# Designing a nanobody against a bacterial DNA-packaging protein

The target, a bacterial DNA-packaging protein: MTIEELYQAARIRVRKAVSDDLDADVRRVVNTAIADMKRIRIDDSWLSNPSDPLIVETILSYVKANYSIDTNAYPILSGIYDMNITKLKGDSRYFSVAPEPEQEEGGAPDDGMSDHIDSSGGEAGG

The starting nanobody: QVQLVESGGALVQPGGSLRLSCAASGFSLRDRNIRWYRQAPGKEREWVAGMFPAVGYTSYEDSVKGRFTISRDDARNTVYLQMNSLKPEDTAVYYCNVMFSGNYWGQGTQVTVSS

Predicted structure:
Amino acid sequence: MTIEELYQAARIRVRKAVSDDLDADVRRVVNTAIADMKRIRIDDSWLSNPSDPLIVETILSYVKANYSIDTNAYPILSGIYDMNITKLKGDSRYFSVAPEPEQEEGGAPDDGMSDHIDSSGGEAGG
Amino acid sequence: QVQLVESGGALVQPGGSLRLSCAASGFSLRDRNIRWYRQAPGKEREWVAGMFPAVGYTSYEDSVKGRFTISRDDARNTVYLQMNSLKPEDTAVYYCNVMFSGNYWGQGTQVTVSS
Repeated sequence: MTIEELYQAARIRVRKAVSDDLDADVRRVVNTAIADMKRIRIDDSWLSNPSDPLIVETILSYVKANYSIDTNAYPILSGIYDMNITKLKGDSRYFSVAPEPEQEEGGAPDDGMSDHIDSSGGEAGG
Repeated sequence: QVQLVESGGALVQPGGSLRLSCAASGFSLRDRNIRWYRQAPGKEREWVAGMFPAVGYTSYEDSVKGRFTISRDDARNTVYLQMNSLKPEDTAVYYCNVMFSGNYWGQGTQVTVSS
């Protein structure tokens, strides 16, 4: 997703009245979460226009917990963030350049039923 | 290494005062949301006070409002909880919390208010 889409997703997680000051503050909190993830050496390629589900959920859980100033839900919400950070720290993929999205189709079409196929010719990758 | 270390807990008589400290190392507390919680034996952890710099806000649980004051010293990278007019129900282990590159709690400092 784009960073702008992430800002909108984060804004939805903050269930407060709409205001211009709140929108700017939500963007700042998202950027703070990203900066904190860079400090634990998550590679920047995971964090620019984030699309990995664990990366995205970590940022969104950070935002939601930061806006829980009036509730006893904060220990639960902050625990979700901590669990997600622990998962990220335990997976070495996040410390290297993110793989490019897969664009490859599978192999040849698998028409695969043996009774009607002898794949002949080059199109049956198979 | 990211750490929070609370200190300043003691035995004190009702009506007394204490100042708790939460010293951070490995990161800066500047512009971070900082929360104090407390937990008495056999009870759930409860929120006490929070400092939320981005919105210029401090907030206190109703039973401590007017008695406790949260503050910070950026030069020492330390947050304080000044506790005045202490009551037996304030007896608890007090923890500070910050979300940084993880969710960090200190080890806690024991406050006991008893005659």

The site is mostly helical. It includes charged target residues (D25, R28, D36, R39, D82), tyrosines (Y62, Y67, Y74, Y81) and a loop carrying I69 and D70. Numbering is sequential along each chain, not an antibody scheme.

All structures and binding outcomes here are computed, not measured. Each design changes the nanobody and is compared with the current lead, initially the starting sequence.

## F52N+A54L+S101T+N103G

Following these changes, the binder is predicted to bind less tightly. Originally, F52 rests on target I69, S101 on D36, and N103 hydrogen-bonds to S78 and D82. The variant cannot be placed reliably, leaving the cause unclear.

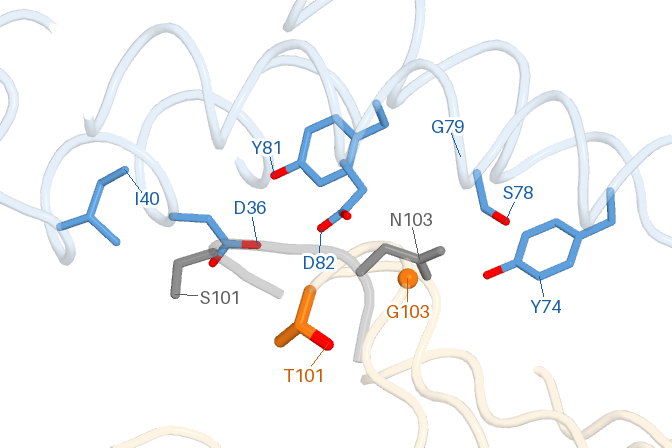
S101T and N103G overlaid on the earlier pose near target D36, S78 and D82, with old side chains gray, new ones orange and target residues blue. Here and below, any dashes link polar atoms that lie close in one sampled model; a bond that most other predictions lack is treated as absent in the text.

## G26T

The predicted verdict on G26T is neutral, so the lead stays. The CDR1 glycine's backbone hydrogen bond to target R39 disappears, as does F100's to target Y81. Neither seems essential.

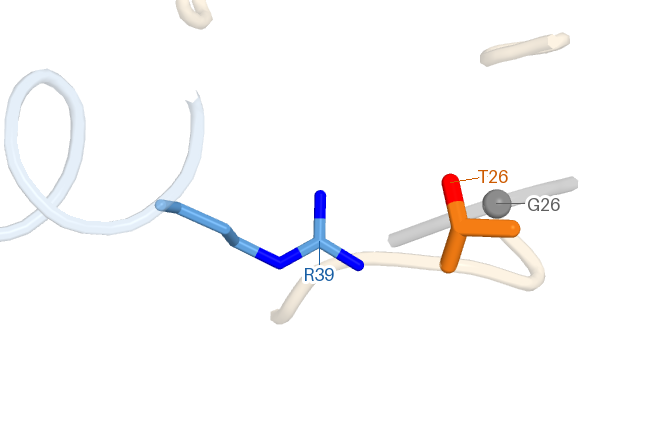
G26T beside target R39.

## R32P+F52R+A54W+M99I

This set reduces modelled binding and yields no dependable pose. It removes R32's salt bridge to target D36 and alters both F52 and M99, which nestles among target Y62, Y74 and Y81. Any of these could matter.

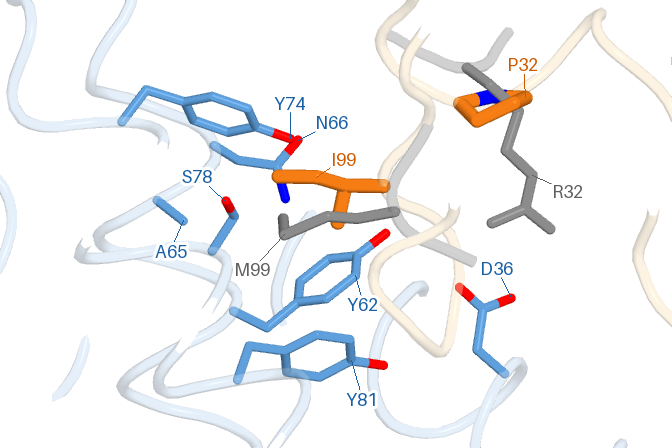
M99I and R32P overlaid on the earlier pose near target D36, Y62, Y74 and Y81.

## F52W+F100V

For F52W+F100V, the computed result is a gain, making this the current lead. In CDR2, tryptophan reaches target L22 and Y67 as well as I69. In CDR3, valine only grazes target D36, R39 and Y81, and the backbone bond to Y81 passes to S101. The larger ring plausibly covers more hydrophobic surface, though neither change is tested alone.

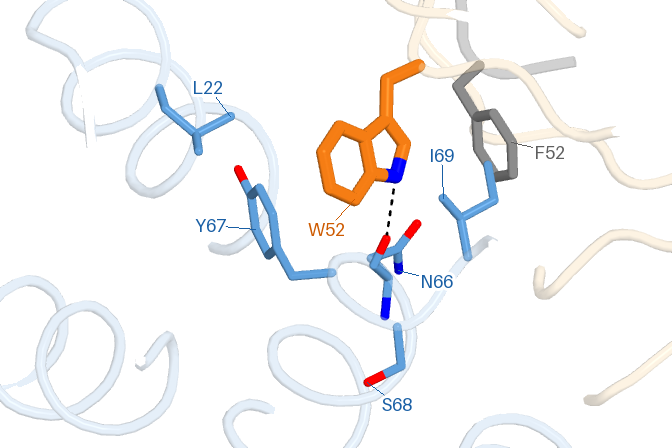
F52W beside target L22, Y67 and I69.

## R35D

R35D is expected to weaken binding greatly. Arginine hydrogen-bonds to the backbone of target A65 and lies against I69 and Y74. Short, negative aspartate probably can do neither job, and no convincing complex emerges.

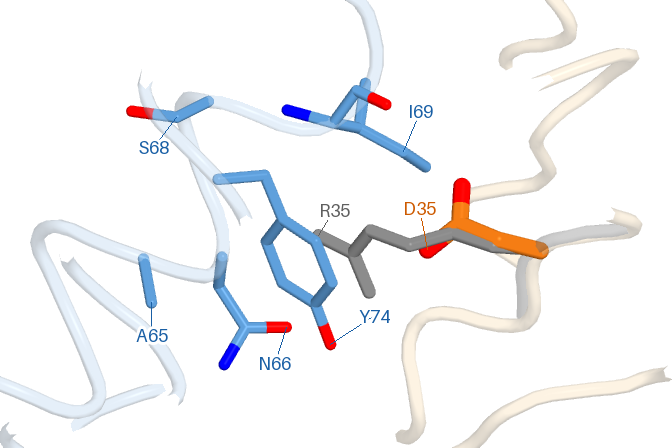
R35D overlaid on the earlier pose near target A65, I69 and Y74.

## R32Y+W52Y+V55L+S101A

With these changes, the binder should hold less tightly, the prediction says. Y32 rests on target T32, giving up arginine's bonds to D36 and Y62. Y52 merely brushes target I69, L55 loses valine's contact with D25, and A101 bonds to D36 but not Y81. The lost salt bridge and ring packing are plausible causes.

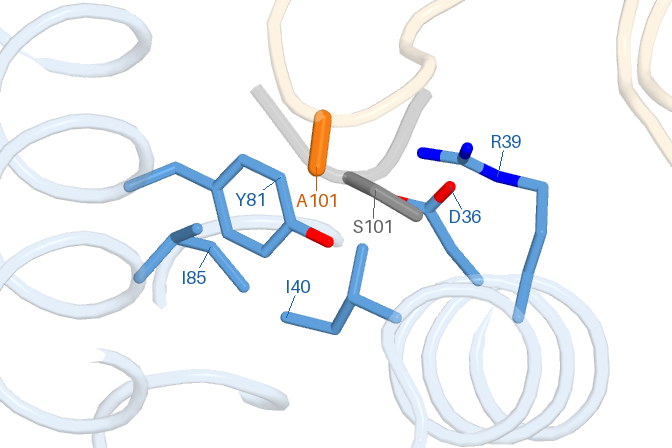
S101A near target D36, R39 and Y81.

## N97R+V100I+N103Y+Y104F

The prediction for this CDR3 set is a setback. In the lead, N97 hydrogen-bonds to target Y74, and N103 to S78 and D82. Bulkier replacements may not fit there, but the variant's placement is too uncertain to tell.

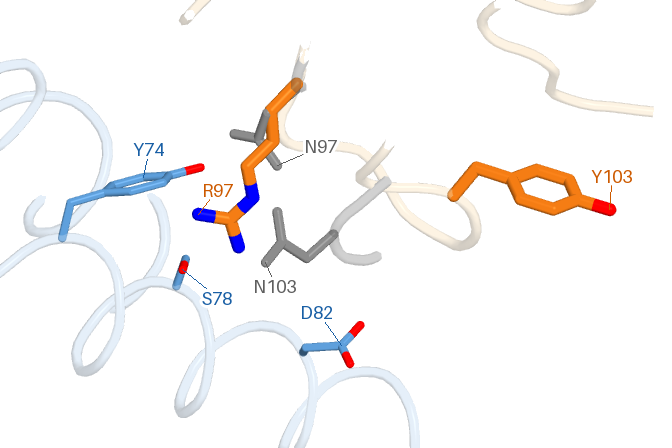
N103Y and N97R overlaid on the earlier pose near target Y74, S78 and D82.

## R35P+G50N+V55E+S59Y

These changes sharply reduce predicted binding, leaving no trustworthy pose. Proline cannot supply arginine's hydrogen bond to target A65, and glutamate puts negative charge where valine meets target D25. Either could contribute.

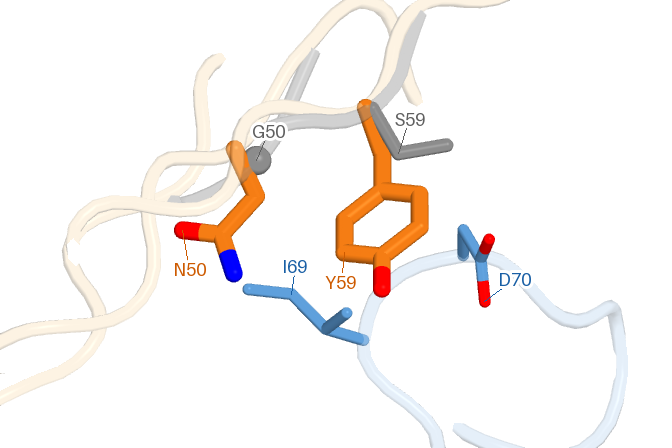
S59Y and G50N overlaid on the earlier pose near target I69 and D70.

## G102A

Modelling G102A gives a loss relative to the lead. The CDR3 glycine lightly touches target Y81, D82 and I85, while the alanine variant finds no reliable position. Perhaps space is tight, or the loop needs a backbone shape that favors glycine.

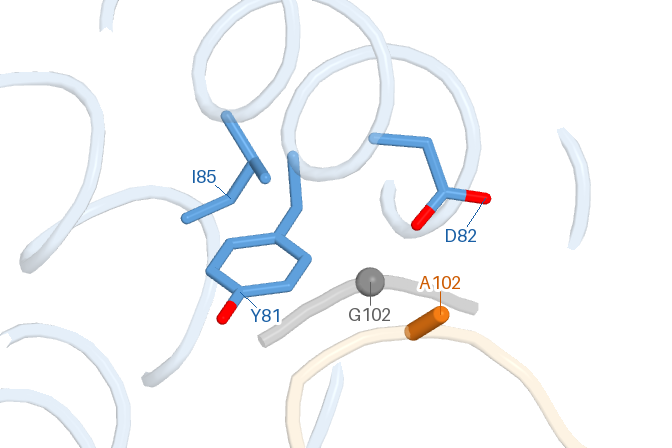
G102A near target Y81, D82 and I85.

## F27K+V55T

F27K+V55T is expected to weaken binding severely. F27 only skims target R39, and V55 leans on D25. With no credible pose, contacts explain little, though F27 may support CDR1's own fold.

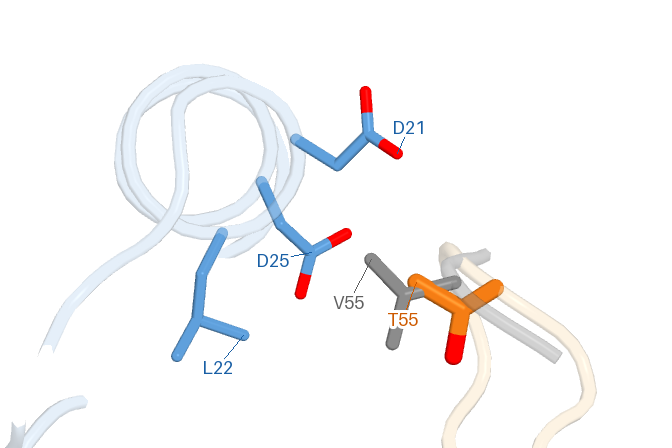
V55T overlaid on the earlier pose near target D21, L22 and D25.

## A54K+V55L+Y57K+M99L

Following these changes, the binder is predicted to bind more tightly and becomes the current lead. K54 settles against target R28, L55 adds Y67 to its D25 contact, and K57 reaches I69. L99 keeps methionine's packing on target Y62, Y74, S78 and Y81 but not A65 or N66. Broader CDR2 coverage may help, although no change is isolated.

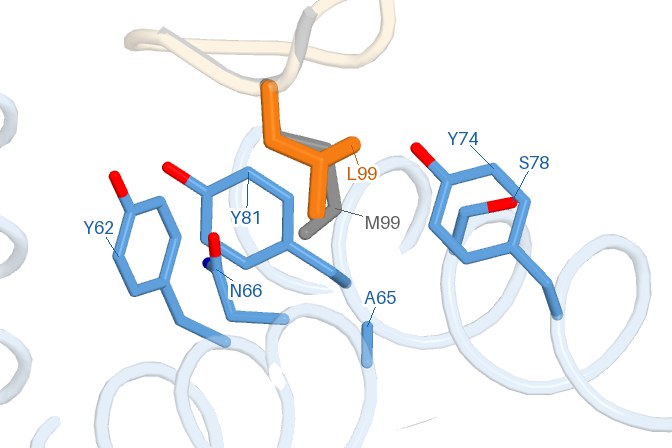
M99L among target Y62, Y74, S78 and Y81.

## S101A

The computed verdict on S101A alone is an improvement, and it joins the lead. Serine here only packs on target D36, whereas alanine also meets R39 and makes a backbone hydrogen bond to Y81. Dropping the hydroxyl may let CDR3 sit more snugly. The earlier loss with S101A therefore probably reflects its companion changes or the different background.

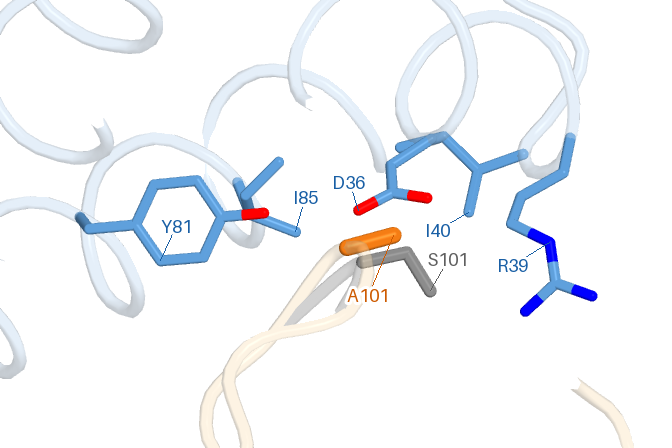
S101A beside target D36, R39 and Y81.

## N33Y+G102L

This pair cuts modelled binding sharply, and the pose becomes unreliable. N33 hydrogen-bonds to both the side chain and backbone of target N66, while G102's backbone now bonds to Y81. Bulk could disrupt either arrangement.

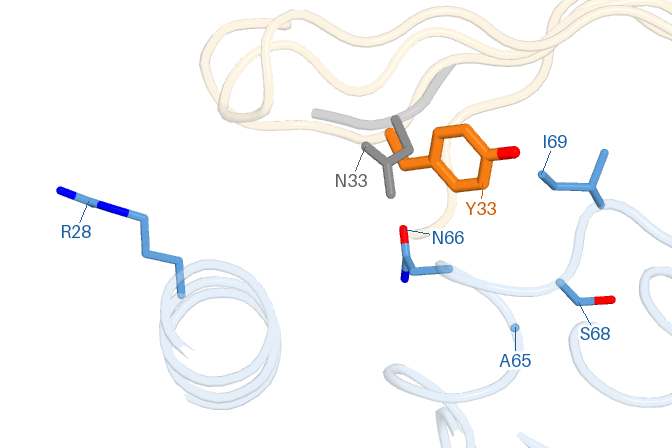
N33Y near target A65, N66 and I69.

## G102N+Y104H

For G102N+Y104H, the predicted result is a loss. N102 trades the backbone bond to target Y81 for a hydrogen bond to K89, which H104 no longer grazes as tyrosine did. The binder's framework W47 also shifts from target I69 and D70 to T71, suggesting a change in seating.

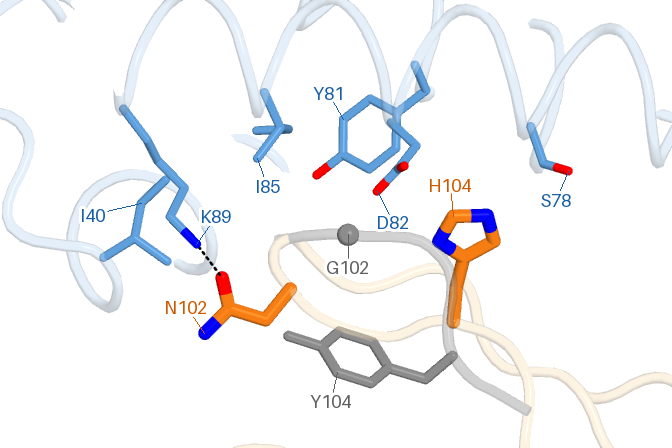
G102N and Y104H near target Y81, I85 and K89.

## F27M+R32F+S59F+Y104S

This set is expected to weaken binding. F32 lies on target T32 without arginine's bonds to D36 and Y62, and F59 loses serine's hydrogen bond to D70. M27 and S104 make no lasting contact. Rings seem poor substitutes for polar partners of these aspartates, though the effects cannot be separated.

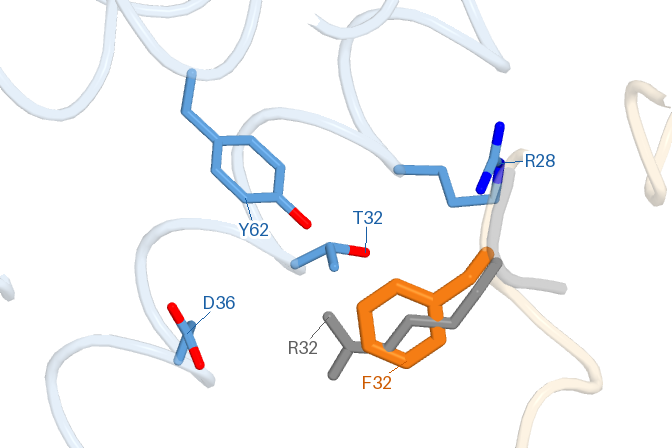
R32F near target T32, D36 and Y62.

## R35F

Following R35F, predicted binding is far weaker. Phenylalanine still packs on target Y74 but loses I69 and the hydrogen bonds to A65 and Y74. Together with R35D, this suggests the position needs both reach and hydrogen-bond donors.

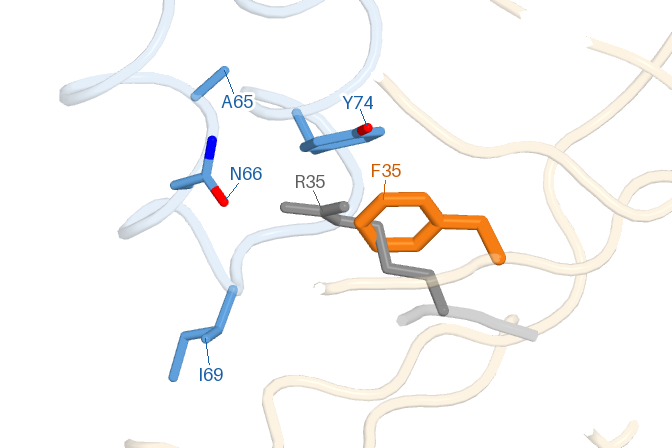
R35F near target A65, I69 and Y74.

## G102Y

The prediction for G102Y is a large setback. Tyrosine packs on target I85 and K89 and hydrogen-bonds to K89, but the backbone bond to Y81 goes, as does L99's packing on Y74. As with alanine, a side chain here probably disturbs CDR3's fit, whatever contacts it adds.

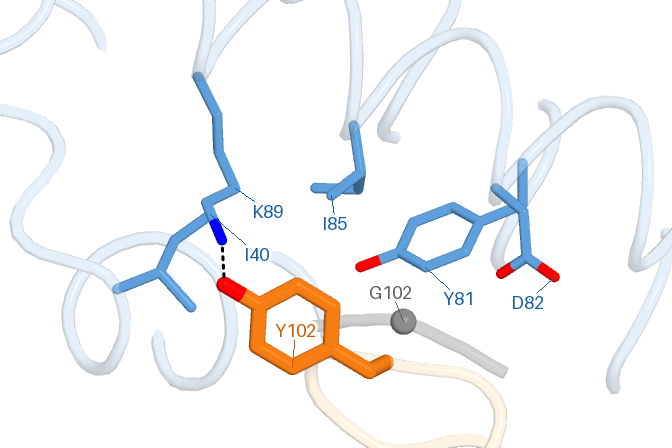
G102Y near target Y81, I85 and K89.

## F27G+N33Q+S59D+Y104L

These changes reduce computed binding. Q33 still touches target N66 but lacks asparagine's hydrogen bonds, perhaps because it is too long. D59 loses serine's bond to target D70, whose charge it shares, and G27 and L104 hold no steady contact. No single change can be blamed.

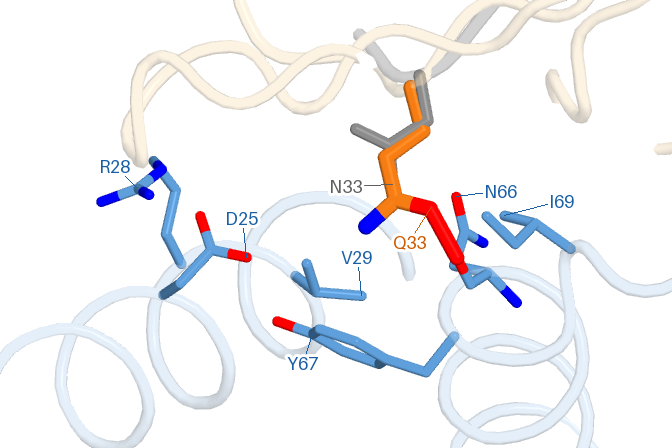
N33Q near target R28, N66 and Y67.

## What this target wants

The best design carries F52W+A54K+V55L+Y57K+M99L+F100V+S101A. It is predicted to bind far better than the start, with moderate confidence in the modelled interface.

Its sequence: QVQLVESGGALVQPGGSLRLSCAASGFSLRDRNIRWYRQAPGKEREWVAGMWPKLGKTSYEDSVKGRFTISRDDARNTVYLQMNSLKPEDTAVYYCNVLVAGNYWGQGTQVTVSS

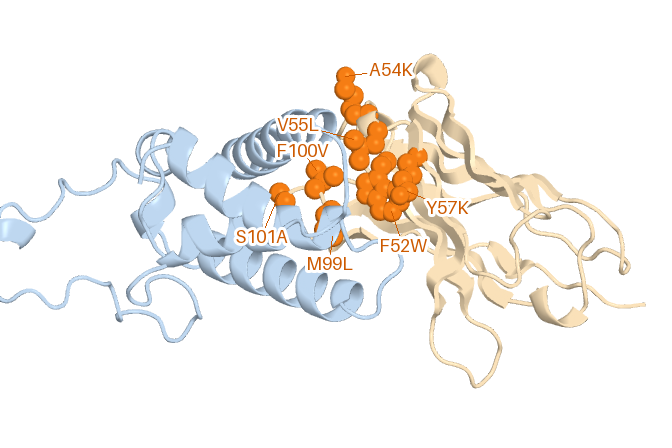
The final complex, with the target pale blue, the binder pale orange and side chains that differ from the start as orange spheres.

The predictions most clearly favor three binder residues, each tested by single changes: arginine at 35, bonding to target A65 and Y74; glycine at 102, against target Y81; and alanine rather than serine at 101, beside target D36 and R39.

Evidence from combined changes is less certain. It favors tryptophan at 52 over target Y67 and I69, leucine at 99 among the target's tyrosines, and K54 and L55 against target R28 and D25. It also supports keeping the binder's polar partners: R32 for target D36, N33 for N66, S59 for D70, N97 for Y74 and N103 for D82.

The predictions argue against replacing R35, adding a side chain at 102, or exchanging well-placed hydrogen-bonding residues for aromatic bulk.